Mutating a nanobody against an Acinetobacter AHH domain-containing protein

The target is an AHH domain-containing protein from Acinetobacter, and the sequence used here may be a single domain of it. Every structure and outcome below is computed, so what is said about binding is a prediction rather than a measurement.

Target sequence: MVWIDPFGLTCKSWLAKALDAGHTIPSDMTRPHGHHIVFKGKFEKTAYAPYVNKSKSILKKYGIDPVNDPANLMIANNGQGVHTVENAKKVSVELTKADREISSAVKCEQITVAQSKVLMRAELQIIGQKFLEVIDNGFVA

Starting nanobody: QVQLVESGGGLVQAGGSLRLSCAASGFTSPILRMAWYRQAPGKEREWVAAIYTFLDSTKYADSVKGRFTISRDNAKNTVYLQMNSLKPEDTAVYYCYVLDLNQYWGQGTQVTVSA

The predicted pose of the binder on its target:
């Protein structure tokens, strides 16, 4: 596997992508790593699948690409053990609750569709802090 | 233009209470979410509590659940943080956060909890 970048044109790590988007590394964090709040990849096809796929469908409904959107990233210590079925379930439950509240507000014309997308991005970051034991530093894309 | 004015910080003994206020003015878009963040010396800013303005839906960081209460006065565009059973680890600068289509931060108010 070759990593070549004479001019900064390499594939960026998830940590680097999170930093570029405005996330910050906590000063006391020793092993910073970029984590997807809604898990991706192999988690879509295992015991995680019911929760991850539900969460992904909600993110896509609000225009959030689960793989590449910085709103689905957080910085946490590598090796924290956050990729559990219980955490995937907790994330999906909270996203479902947020979707019900926000979509009802759109349907009742309390907020616009554009406002709902901004709000869901903010909610996703709070969900990450709550269940994945990471710091929400107020990132908004 | 847009202004966020925090108040209510100060020095208090452990076990005591404080109430923070943040008055929001100058917004031309509807406010969607108001929140409190805090930053202790040498630490990153962290989320504490949030309220959605179109509902009375509130959320709390685990470290403050049961001790802190966020609320708002719809008529005044003011958000409050009632902080009870304060601990020395609650010592931080507390920042008001307001979201319309953009995000806005207050200047911060110092809360110091002594043993």
């Amino acid at each position: 596997m070759v990593w070549i970048d004479p001019f900064g044109l390499t594939c960026k790590s998830w940590l680097a992508k999170a930093l570029d988007a405005g996330h910050t590394i906590p000063s006391d964090m020793t092993r910073p790593h970029g984590h997807h709040i809604v898990f991706k990849g192999k988690f879509e096809k295992t015991a995680y699948a019911p929760y991850v796929n539900k969460s992904k469908s909600i993110l896509k409904k609000y225009g959030i690409d689960p793989v590449n959107d910085p709103a689905n990233l957080m910085i946490a210590n590598n090796g924290q053990g956050v990729h559990t079925v219980e955490n995937a379930k907790k994330v999906s439950v909270e996203l479902t609750k947020a979707d019900r509240e926000i979509s009802s507000a759109v349907k009742c014309e309390q907020i616009t569709v554009a406002q709902s997308k901004v709000l869901m991005r903010a909610e996703l970051q709070i969900i990450g802090q709550k269940f994945l034991e990471v710091i929400d530093n107020g990132f908004v894309a | 233009q847009v202004q966020l004015v925090e108040s209510g910080g100060g020095l208090v003994q452990a076990g005591g209470s404080l109430r923070l206020s943040c008055a929001a003015s100058g917004f031309t878009s509807p406010i969607l979410r108001m929140a409190w963040y805090r930053q202790a010396p040498g630490k990153e800013r962290e989320w504490v509590a949030a309220i959605y303005t179109f509902l009375d839906s509130t959320k709390y960081a685990d470290s403050v659940k049961g001790r802190f209460t966020i609320s708002r006065d719809n008529a005044k565009n003011t958000v409050y943080l009632q902080m009870n059973s304060l601990k020395p680890e609650d010592t931080a600068v507390y920042y008001c956060y307001v979201l319309d289509l953009n995000q806005y931060w207050g200047q911060g108010t110092q809360v110091t909890v002594s043993a």

Both chains are numbered sequentially, with no antibody numbering scheme. The site centers on a helical stretch of the target, where hydrophobic V118, L119 and I126 lie among polar Q115, E123 and Q129. Next to it are helical E101 and A105 and loop residues Q110 and I111. The nanobody's CDR loops cover this surface, while its framework reaches a separate target loop around T24 and S27.

Each design is made from the template, meaning the best design so far, and compared with it. The starting nanobody is the first template.

L99F, in CDR3, is predicted to destabilize the complex strongly. Leucine packs against target V118, whereas with phenylalanine no reliable binding mode emerges. Both are hydrophobic, so the likely problem is shape: a rigid ring may not fit where the branched chain does.

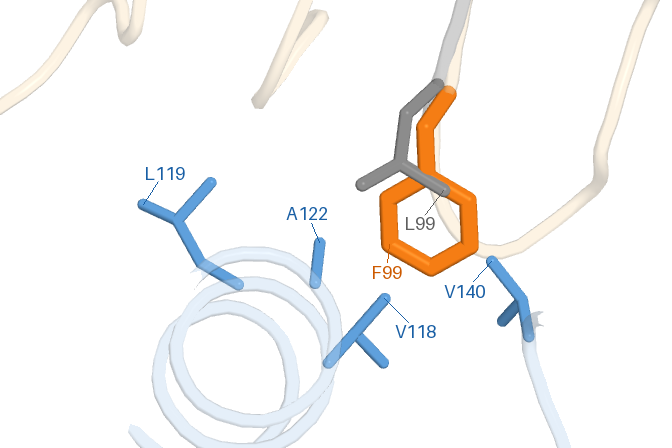
L99F overlaid on the template's pose near target V118, L119 and A122, with the old side chain gray, the new one orange and target residues blue. Dashes in these pictures mark polar contacts in a single prediction; the discussion ignores those that don't recur across predictions.

S57T, in CDR2, is predicted to destabilize the complex. Serine only grazes target E101, yet the threonine design cannot be placed with confidence. So marginal a contact does not explain the result.

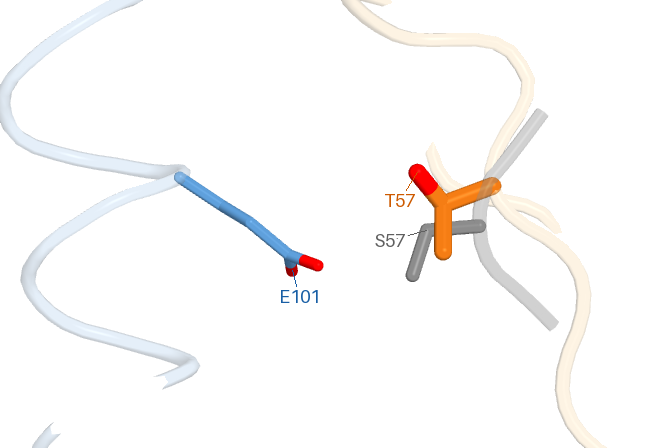
S57T beside target E101.

The CDR2 combination Y52L/F54E/L55V brings a large predicted destabilization, and its pose is uncertain. In the template, Y52 hydrogen-bonds to target E123, F54 packs against target A105, I111 and L119, and L55 brushes target E101. The mutations remove a hydrogen-bond donor and put a negative charge where a ring met hydrophobic surface. Either could be costly, but this design cannot separate them.

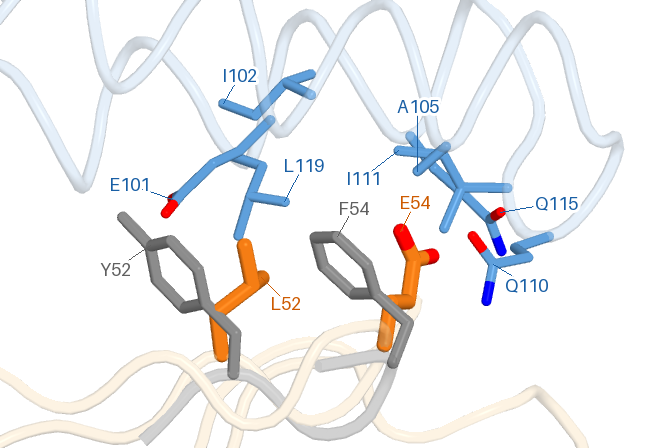
Y52L and F54E overlaid on the template's pose near target E101, A105, I111 and L119.

With R33D, in CDR1, the complex is predicted to be much less stable. Arginine lies against target L119, A122 and I126, and aspartate gives no dependable pose. A short carboxylate is probably a poor partner for these nonpolar residues, especially with target E123 on the same helix.

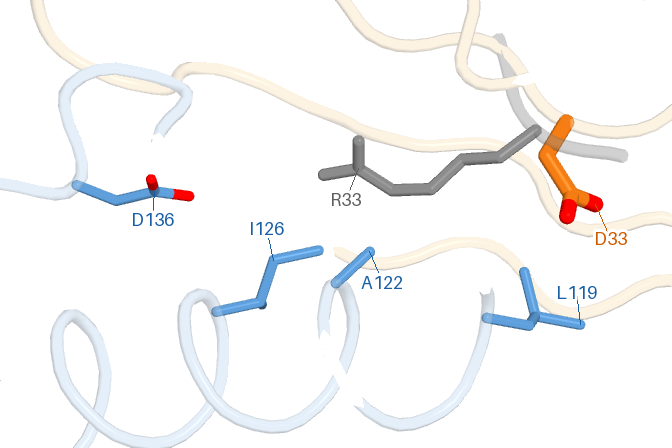
R33D overlaid on the template's pose near target L119, A122, I126 and D136.

F54Y, in CDR2, is predicted to stabilize the complex. Tyrosine keeps phenylalanine's packing against target A105, I111 and L119 and the backbone hydrogen bond with target Q110. The pose shifts, and the framework gains hydrogen bonds: binder G42 pairs backbone to backbone with target S27, and binder E44 reaches target H23. The added hydroxyl has no evident partner, so the benefit may come from how the whole nanobody settles. Y54 enters the template.

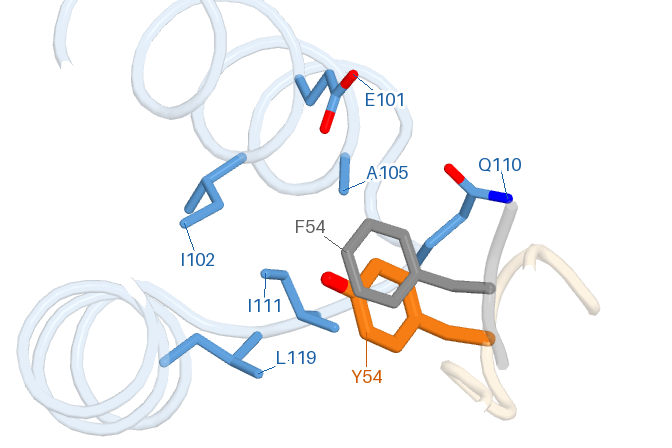
F54Y among target A105, Q110, I111 and L119.

Y52F, also in CDR2, is predicted to destabilize the complex severely. Tyrosine packs against target L119 and E123 and hydrogen-bonds to E123, while the phenylalanine design finds no convincing placement. Only the hydroxyl is removed, which suggests that its bond to the glutamate is an important anchor.

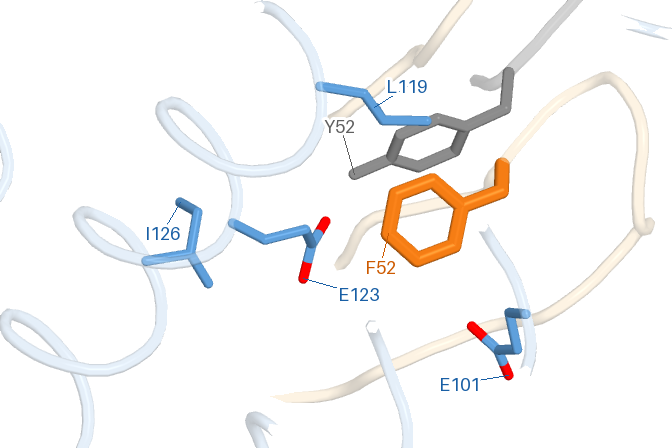
Y52F near target L119, E123 and I126.

For Y52H, the prediction is a large loss of stability, with no trustworthy pose to replace tyrosine's contacts with target L119 and E123. Histidine can donate a hydrogen bond, but it is shorter and may not reach the carboxylate. Taken with the phenylalanine result, this suggests that the position needs both a ring and a donor at the right distance.

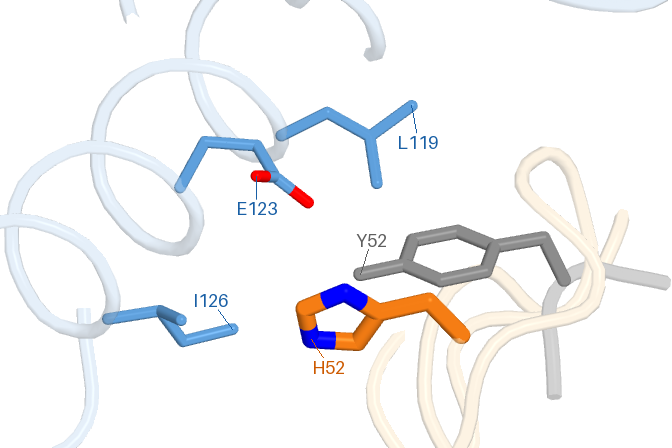
Y52H near target L119, E123 and I126.

L32S, in CDR1, is predicted to leave the complex far less stable. Leucine rests on target Q115 and L119, and with serine the binding mode becomes uncertain. A small polar side chain presumably leaves L119 without enough nonpolar cover.

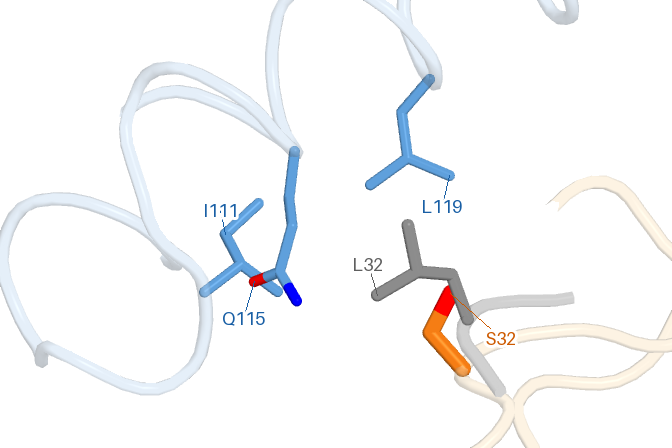
L32S overlaid on the template's pose near target I111, Q115 and L119.

Stabilization is predicted for R33Q, in CDR1. Since the pose shifted, arginine has made only glancing contact with target E123 and I126, and glutamine does the same, so the contacts do not explain the gain. A neutral side chain of medium length may simply be easier to accommodate here than a charged one. The template now carries Q33 and Y54.

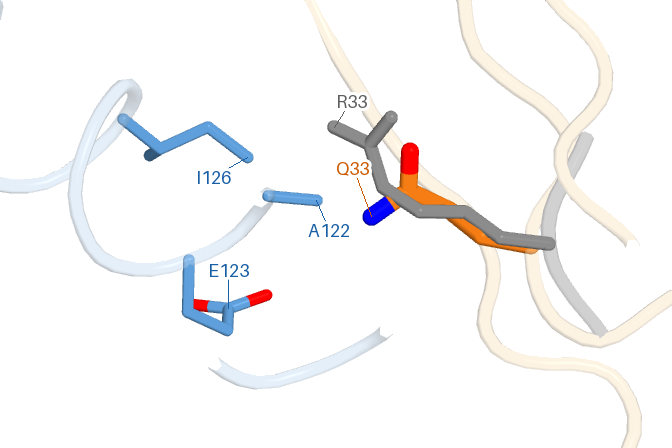
R33Q near target A122, E123 and I126.

P30T/L32R/L55A, spanning CDR1 and CDR2, is predicted to destabilize the complex greatly and yields no credible pose. In the template, P30 only skims target Q115 and L55 skims target Q110, while L32 packs against Q115 and L119. A charged arginine in that hydrophobic contact is a natural suspect, although losing proline's rigidity or the bulk of L55 could also matter.

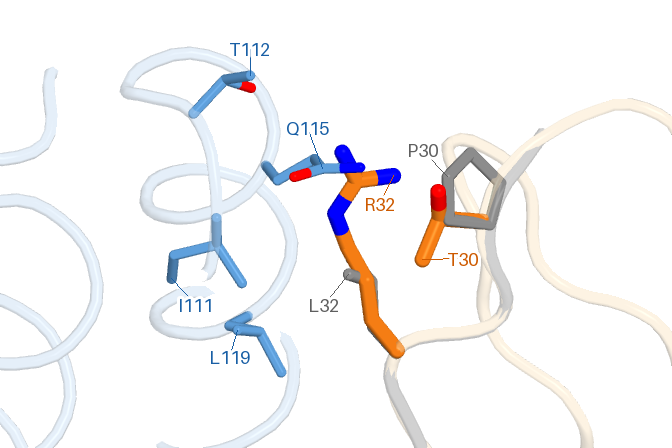
L32R and P30T overlaid on the template's pose near target I111, T112, Q115 and L119.

L32V/Y97R/L101V, across CDR1 and CDR3, is predicted to make the complex more stable. V32 keeps leucine's contacts with target Q115 and L119 and adds I111. Binder residue 97 is at the fringe of target A122 as either tyrosine or arginine, and V101 trades leucine's packing on Q115 for light contact with target A114, Q115 and V118.

Elsewhere, the backbone of binder P30 now hydrogen-bonds to target Q115, binder Q33 packs against target L119, and framework Q39 hydrogen-bonds to target T24. Smaller side chains may let the nanobody sit closer, though this design alone cannot assign the credit. All three mutations join the template.

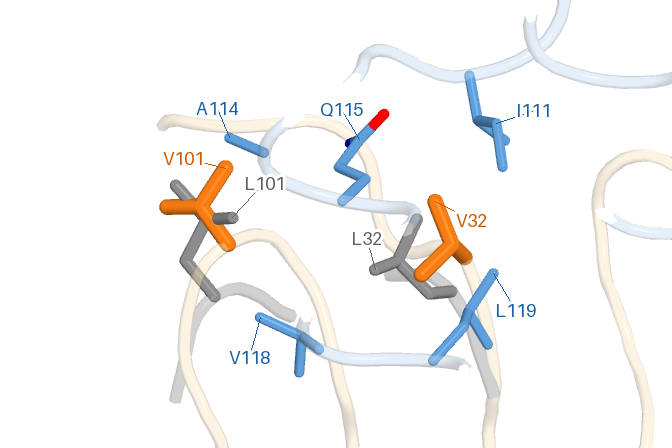
L32V and L101V near target I111, A114, Q115, V118 and L119.

S29N, in CDR1, leaves the predicted stability essentially unchanged. Neither serine nor asparagine makes a lasting contact with the target, which fits a neutral exchange of small polar residues. The template keeps S29.

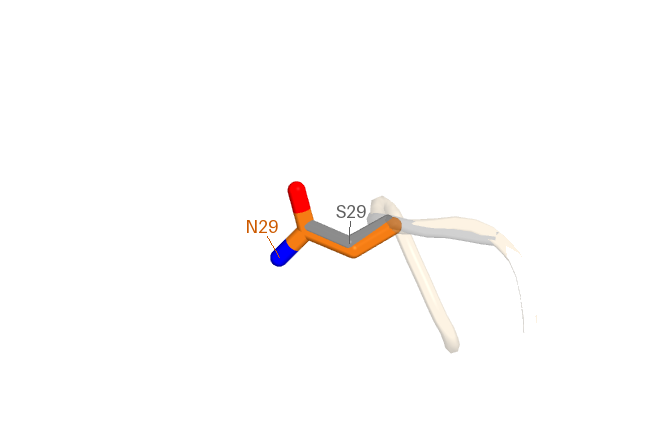
S29N, with no target residue close enough to be drawn.

Q33A is predicted to destabilize the complex substantially. Glutamine packs against target L119, which alanine hardly reaches. The hydrogen bonds from binder P30 to target Q115 and binder Q39 to target T24 also disappear, as does the packing of binder L99 on target V118. Glutamine's length seems to support the fit well beyond its own contact.

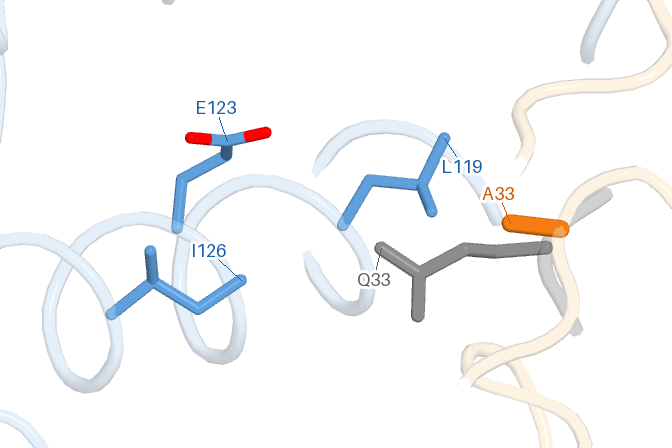
Q33A near target L119, E123 and I126.

A large destabilization is predicted for P30S/V32L/Q33I, all in CDR1. S30 lacks proline's backbone hydrogen bond to target Q115, L32 touches target V118 instead of I111 while keeping Q115 and L119, and I33 packs on L119 as glutamine does. The pose shifts. Binder E44 gains packing on target P26, but framework Q39, G42 and E44 lose hydrogen bonds with target T24, S27 and H23, respectively. Reshaping CDR1 appears to disturb the far end of the interface, though no single mutation can be blamed from this design.

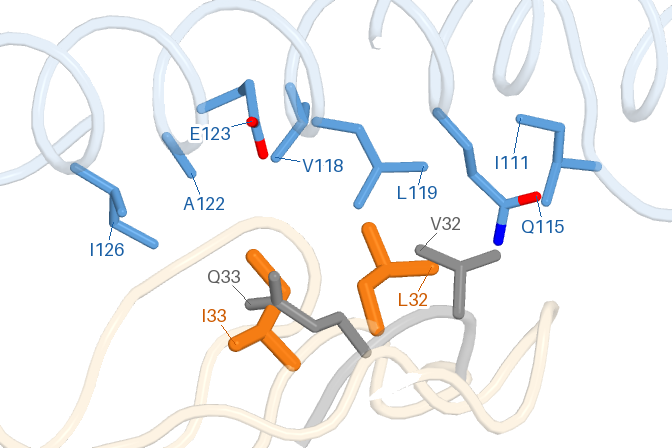
V32L and Q33I near target I111, Q115, V118, L119 and I126.

With K59R, in CDR2, the complex is predicted to be about as stable as before. Lysine forms salt bridges with target E101 and E123, and arginine retains the one with E123. A positive charge facing E123 may be sufficient here. K59 stays in the template.

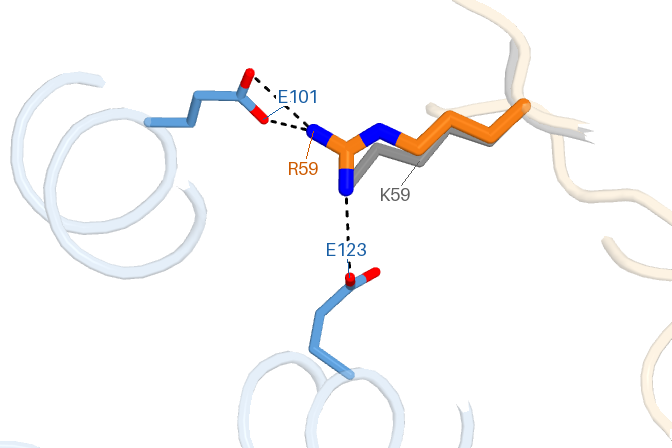
K59R beside target E101 and E123.

V32L on its own is predicted to destabilize the complex. Leucine again exchanges contact with target I111 for V118. The hydrogen bonds from binder P30 to target Q115 and binder Q39 to target T24 are lost, along with the packing of binder Q33 on target L119. These are the same contacts that appeared with L32V/Y97R/L101V, so valine probably accounts for at least part of that gain. The penalty is milder than for P30S/V32L/Q33I, implying a further cost from P30S, Q33I or both.

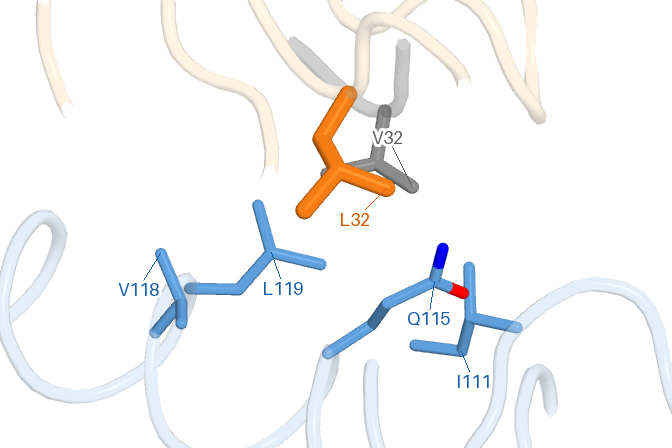
V32L near target I111, Q115, V118 and L119.

The best design overall carries L32V/R33Q/F54Y/Y97R/L101V. It is predicted to form a much more stable complex than the starting nanobody, and its interface is modelled with confidence.

Final nanobody: QVQLVESGGGLVQAGGSLRLSCAASGFTSPIVQMAWYRQAPGKEREWVAAIYTYLDSTKYADSVKGRFTISRDNAKNTVYLQMNSLKPEDTAVYYCRVLDVNQYWGQGTQVTVSA

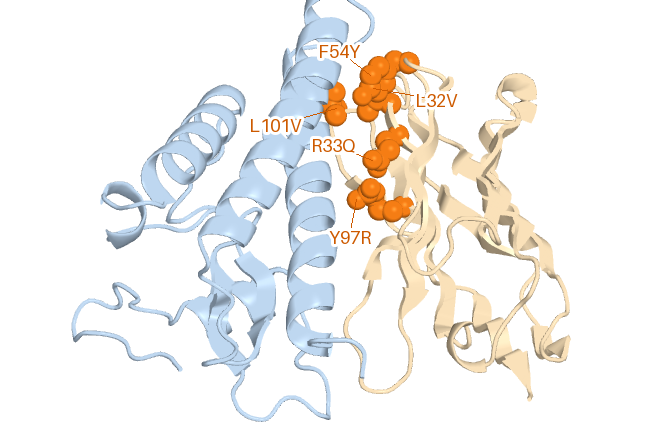
The final complex, with the target pale blue, the nanobody pale orange and the side chains that differ from the start as orange spheres.

For this target, the predictions favor close packing around L119, with polar anchors beside it. Binder position 32 does best with a compact hydrophobic residue, valine, against target I111, Q115 and L119. Position 33 prefers neutral, medium-length glutamine, and position 99 prefers leucine to phenylalanine against target V118. In CDR2, tyrosine is favored at 52, where it hydrogen-bonds to target E123, and at 54, where it covers target A105, I111 and L119. Either lysine or arginine serves at 59, facing E123.

The favored pose also keeps the backbone of binder P30 bonded to target Q115, framework W47 against target I126, and framework Q39, G42 and E44 bonded to the target loop from H23 to S27. Those framework residues were not mutated, so their importance is inferred from contacts alone. The predictions argue against removing or shortening the donor at 52, serine at 32, alanine or aspartate at 33, and threonine at 57. Extra bulk at 32 or 99 is also disfavored, even when it is hydrophobic.